Mutational analysis of a minibinder against an acylphosphatase

The target is an acylphosphatase, or possibly one domain of it, from an unclassified member of candidate division Zixibacteria: MAGRKGLHIVVWGVVQGVGFRWFVWRTANRFDLKGYVRNRFDGGVETYAEGDESALQEFLEEIRIGPRSAHISRVDINWVEYNGKYTEFRIEP

The starting binder has 87 residues: MPRTRAELEAGLRPFAEEAYRLYQRNLEEARREEREEGRPQDELIVATLRGDFDQNIERFVRQVMGITDPAEIEAYIEQYRREYLGV

The two are predicted to dock like this:
């Protein structure tokens, strides 16, 4: 039976100012995932997505690629239990 | 000889022009993808990419010009956002 999970990802590199948050938002909605994406003060981009585990795996693969203008040097991944408190995927400021 | 504020500030304009070209390219790409999928998210696209532009200006002002005063940084962001993005 489909397992719902949460996935917390932080990407590092040339990742802010390059359309990454919009890329993540669009990708999450394409896979029907809920959660958020935000720029971190330390220069990373952070996203939490929750939903179907196989959709999350596809989401992760897309995040590892990133938008055309990004250059990703590091990806921190943490699989967590499904939270269930998000009703949409949001871009946070 | 150390560079003056005016010399450092002169570098901001060509950097801002590159940041604006990036903004325009990402905006056009995002709008094209939205039309193909029929999801009208233009307000979100524009707001997000404006934020990217602002942040690119901030990074140059902070890292290249060496300015750390938040009010001064915000003044540069507001000036260049208004000039290039019209807001």

The site comprises a target loop from Gln16 to Gly19, the following helix bearing Arg21, Trp22, Trp25 and Arg26, and nearby residues including Asn39 and Ile91. The binder engages it mainly through helices 1 and 2. All structures and binding outcomes are computed, not measured. Each round mutates the parent sequence, the best binder so far, and is compared with it.

Round 1 tests Q55I in helix 2, where Gln55 hydrogen-bonds to target Gln16 and Asn39. The mutation is favored by the calculation and is kept. Ile55 only grazes target Gln16, Gly17 and Asn39, so contacts do not explain the gain, though the hydrogen bonds appear dispensable.

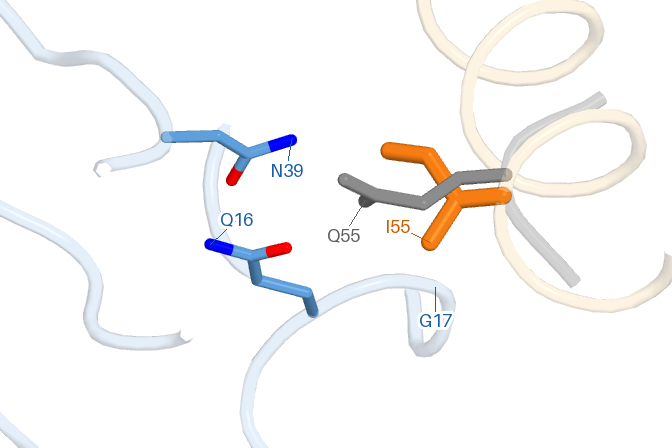
Q55I near target Gln16, Gly17 and Asn39, with the old side chain gray, the new one orange and target residues blue. Dashes in these pictures mark polar contacts in a single prediction; the text follows the consensus of the predictions, so the two can differ.

Round 2 makes L44F in helix 2, replacing a leucine that rests against target Trp22, Trp25 and Ile91. The variant is a poorer predicted binder and is dropped. Binder Arg39 reaches target Asn29, but Phe44 holds no stable contact, perhaps because its rigid ring fits poorly.

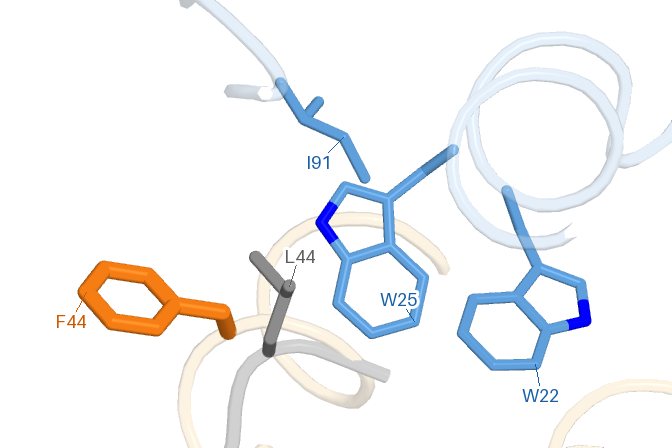
L44F with target Trp22, Trp25 and Ile91.

Round 3 introduces E34A at a helix 1 position with no lasting target contact. The calculation favors it, and it joins the parent sequence. Ala34 also stays off the target, but binder Asn26 and Glu29 now meet target Trp22, and binder Leu22 reaches target Ser69. Binder Gln41 and Leu44 leave target Trp25, and Leu44 also leaves Trp22. The benefit may be indirect, arising from a shift in how the helices sit.

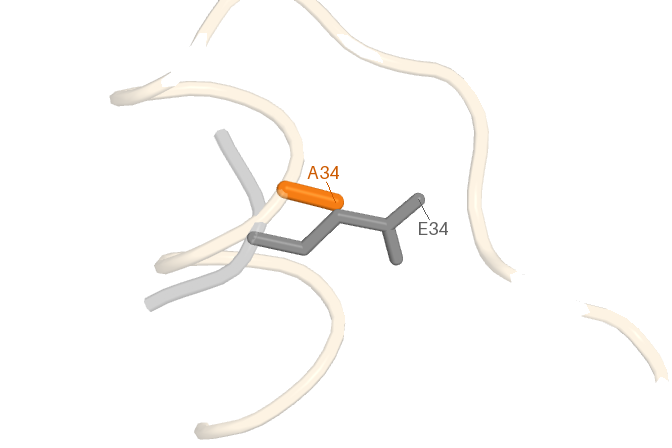
E34A, with no target residue close enough to draw.

Round 4 combines A30M+D52I. Ala30 in helix 1 lies against target Trp22, while Asp52 in helix 2 hydrogen-bonds to the target loop backbone and forms a salt bridge with target Arg21. The pair is strongly disfavored by the calculation and is discarded. No reliable bound arrangement emerges. Methionine may crowd the tryptophan and isoleucine cannot replace the polar interactions, but their effects are not separated.

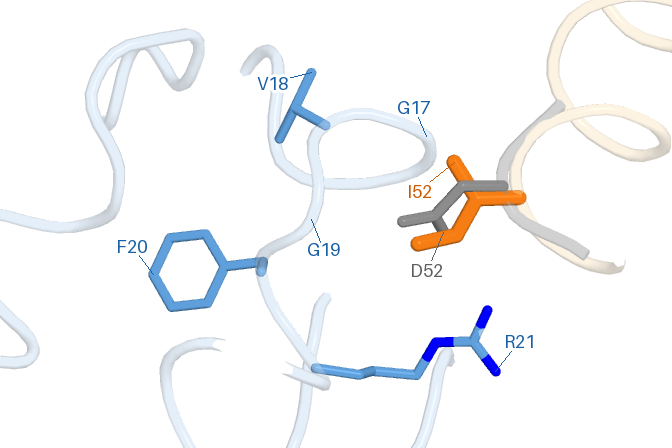
D52I laid onto the earlier design's pose, with target residues Gly17 through Arg21.

Round 5 tests E33W+G51E. Glu33 in helix 1 forms a salt bridge with target Arg26, and Gly51 in helix 2 just brushes target Arg21. The result is a better predicted binder and becomes the parent sequence. Trp33 lies against target Trp22, Trp25, Arg26 and Asn29, while Glu51 pairs with Arg21. Binder Glu29 gains a hydrogen bond to target Trp22 and contact with Arg26. Aromatic packing and charge pairing could each contribute.

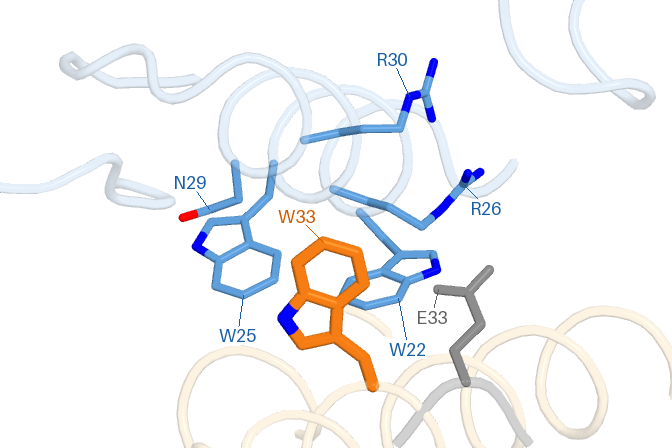
E33W with target Trp22, Trp25, Arg26, Asn29 and Arg30.

Round 6 makes D42P at a binder loop residue with no consistent target contact. The calculation disfavors it, so Asp42 stays. Pro42 likewise makes none, while binder Leu44 gains contact with target Ile91 and binder Glu29 loses its packing on target Arg26. Proline may restrict the loop that leads into helix 2.

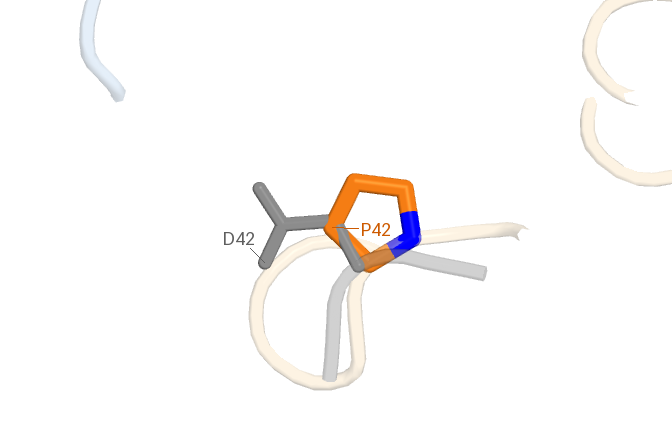
D42P, with no target residue within drawing range.

Round 7 applies E51K to the glutamate paired with target Arg21. This is a poorer predicted binder and is not retained. Lys51 scarcely reaches Arg21, and binder Glu29 stops packing on target Arg26. Replacing an attractive charge with a repulsive one is the likely cause.

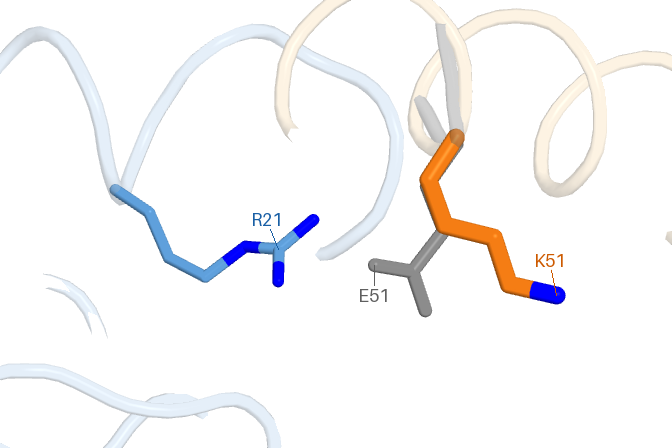
E51K with target Arg21.

Round 8 tests A30S+E51D, altering residues that contact target Trp22 and Arg21, respectively. Predicted binding is essentially unchanged, and the parent sequence stands. Ser30 still meets Trp22 and Asp51 keeps the salt bridge, suggesting that small size at 30 and negative charge at 51 are sufficient.

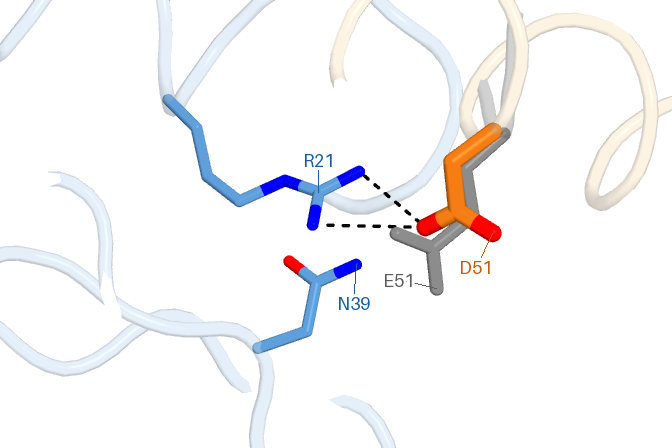
E51D with target Arg21 and Asn39.

Round 9 combines D52G+R59K in helix 2. Asp52 bonds to the backbone of target Gly17 and Gly19 and pairs with Arg21, while Arg59 bonds to the backbone of target Gln16. The variant is a much poorer predicted binder and is dropped. Lys59 preserves its hydrogen bond, but Gly52 merely grazes Gly17, and binder Asn26 and Glu29 lose interactions across the interface. Removing the aspartate is the likelier cause, although it is not tested alone.

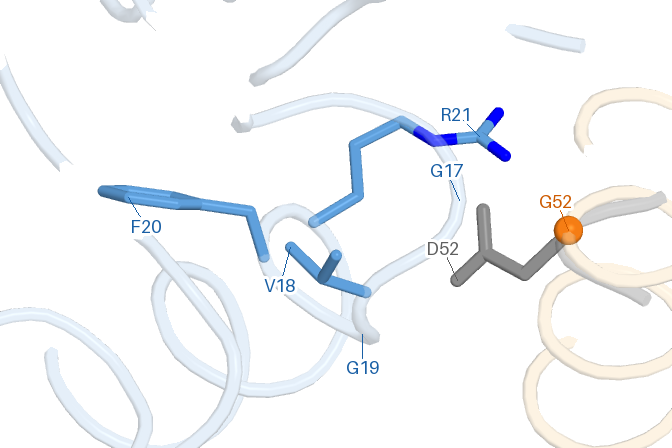
D52G with target residues Gly17 through Arg21.

Round 10 makes L44V+E51D. Leu44 by now only skims target Ile91, and Glu51 pairs with target Arg21. The calculation shows little preference, so the parent sequence is retained. Val44 and Asp51 reproduce those contacts, though binder Asn26 and Glu29 lose some packing. A smaller aliphatic residue seems tolerated at this now marginal position.

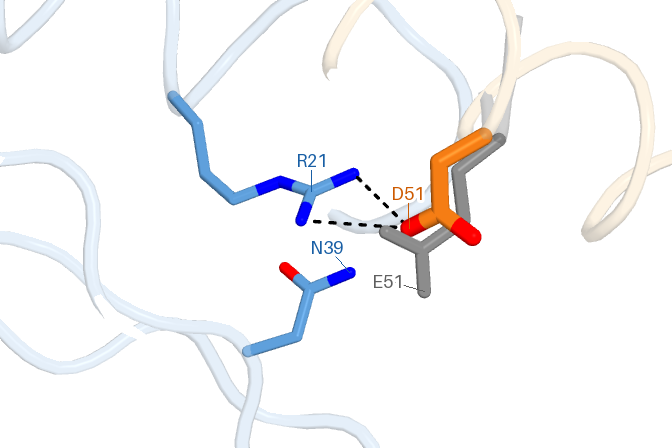
E51D from the L44V+E51D variant, with target Arg21 and Asn39.

Round 11 introduces I55H, where isoleucine now rests on target Gln16 and Gly17. It is disfavored by the calculation and set aside. His55 touches the same residues, so contacts leave the result unexplained. An aliphatic side chain may suit this spot better than polar histidine or glutamine.

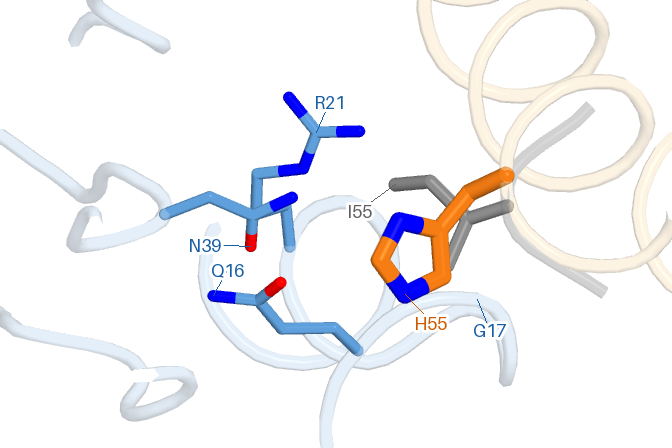
I55H with target Gln16, Gly17, Arg21 and Asn39.

Round 12 tests N26R in helix 1, where the asparagine lies against target Trp22. The variant is a poorer predicted binder and is not kept. The new arginine leaves Trp22 and hydrogen-bonds to the backbone of target Val18. Binder Ile45 gains contact with target Ile91, while binder Glu29 loses packing on target Arg26. These gains apparently do not offset the lost packing.

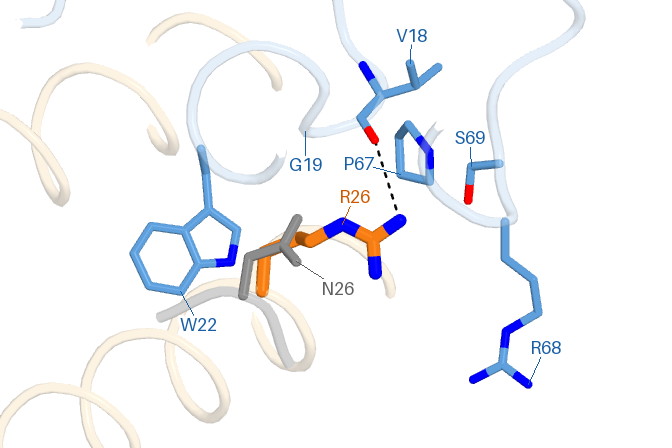
N26R with target Val18, Gly19, Trp22, Pro67, Arg68 and Ser69.

Round 13 combines L22Y+E51D. Leu22 in helix 1 contacts target Val18 and Ser69, and Glu51 pairs with target Arg21. The calculation disfavors the pair, and the parent sequence stays. Asp51 holds the salt bridge, but Tyr22 keeps only Ser69, and binder Asn26 and Glu29 come away from target Trp22. Since E51D appears in two neutral variants, the bulkier tyrosine is the more plausible cause.

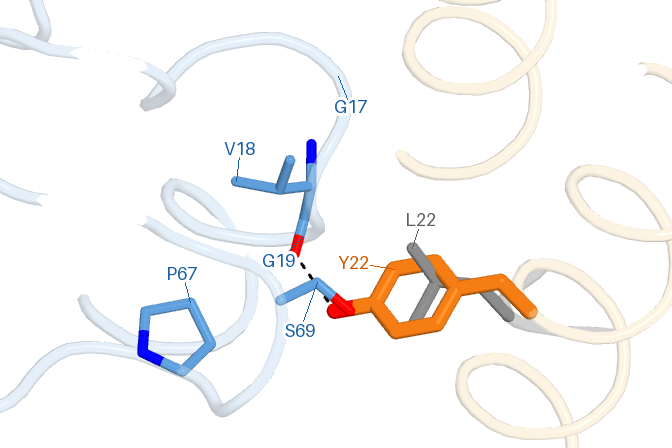
L22Y with target Gly17, Val18, Gly19, Pro67 and Ser69.

Round 14 makes E51L+R59L, replacing the binder's partners for target Arg21 and the Gln16 backbone. The pair is heavily disfavored by the calculation and is discarded. Neither leucine keeps a stable target contact. Leucine side chains form neither salt bridges nor hydrogen bonds, so both losses may contribute.

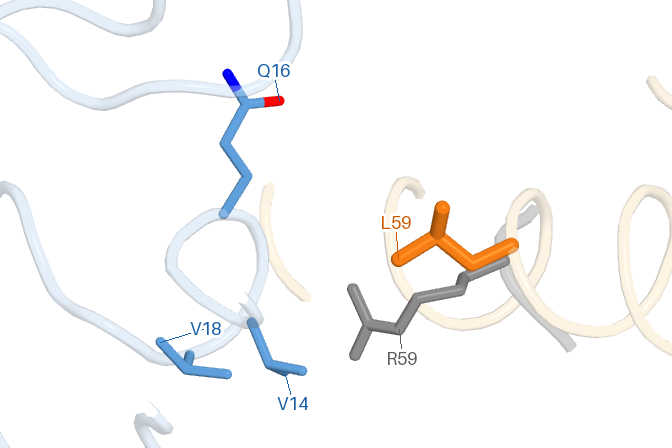
R59L with target Val14, Gln16 and Val18.

Round 15 applies L49R to a helix 2 leucine that rests on target Trp22. The variant is a far poorer predicted binder and is dropped. Modeling finds no dependable complex, plausibly because a long, charged side chain disrupts the hydrophobic packing around the tryptophan.

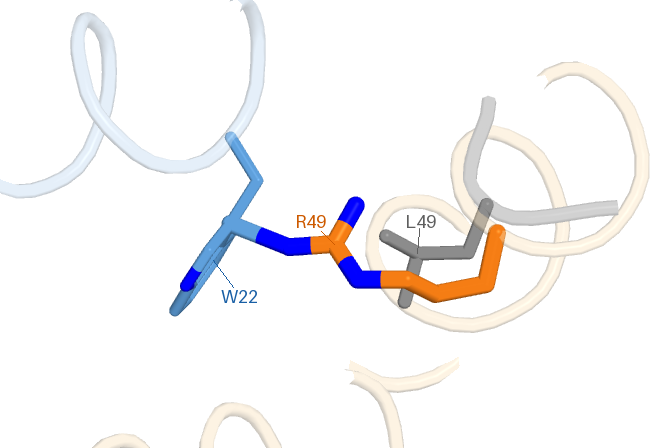
L49R with target Trp22.

Round 16 tests L49Y+I55F. Leu49 contacts target Trp22, and Ile55 contacts target Gln16 and Gly17. The calculation strongly disfavors the pair, which is not carried forward. Both rings keep those contacts and Tyr49 adds a hydrogen bond to Trp22, yet binder Asn26 and Glu29 lose their hold on that tryptophan. The added bulk of either ring may displace helix 1.

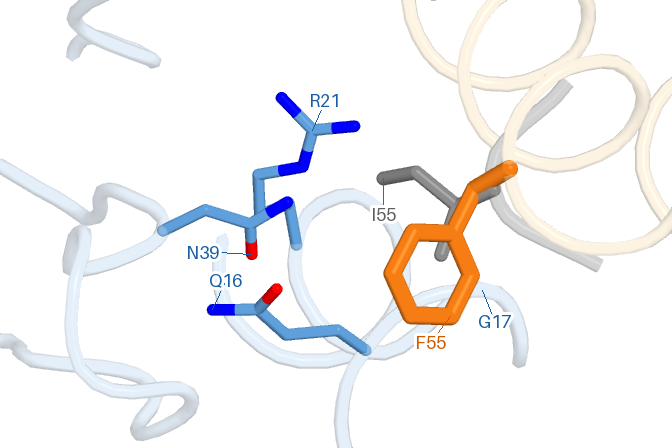
I55F with target Gln16, Gly17, Arg21 and Asn39.

Round 17 combines L22Y+R59V. Leu22 meets target Val18 and Ser69, and Arg59 bonds to the target Gln16 backbone. This is a much poorer predicted binder and is discarded. Tyr22 again loses Val18, and Val59 makes no lasting contact. The drop exceeds that of L22Y+E51D, which suggests an added cost from losing the hydrogen bond.

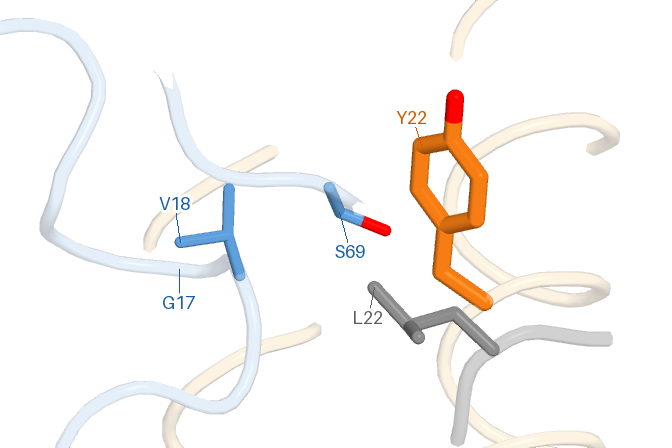
L22Y with target Gly17, Val18 and Ser69.

The best design is the round 5 variant, Q55I+E34A+E33W+G51E. It is a far better predicted binder than the start, with a confidently modeled interface: MPRTRAELEAGLRPFAEEAYRLYQRNLEEARRWAREEGRPQDELIVATLREDFDINIERFVRQVMGITDPAEIEAYIEQYRREYLGV

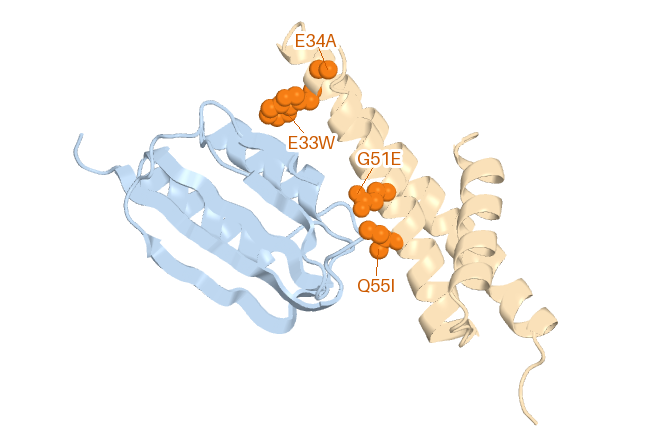
The final complex, with the target pale blue, the binder pale orange and side chains that differ from the start as orange spheres.

The predictions favor a binder that surrounds target Trp22 while satisfying Arg21 and the adjacent loop backbone. Around the tryptophan, this means leucine at binder position 49, a small residue at 30 and asparagine at 26, supported by Glu29, Ile45 and Trp33, the last extending over target Trp25 and Arg26. Target Arg21 is best met by an acid at 51 together with Asp52, which joins binder Asn56 and a long basic residue at 59 in hydrogen-bonding to the loop. Aliphatic side chains suit binder positions 22 and 55, and alanine is preferred to glutamate at 34, off the interface.

The calculations argue against positive charge at binder positions 26, 49 and 51, proline at 42, phenylalanine at 44 and histidine at 55. On evidence from paired mutations only, they also disfavor tyrosine at 22 or 49, phenylalanine at 55, methionine at 30, and removal of the polar side chains at 52 and 59.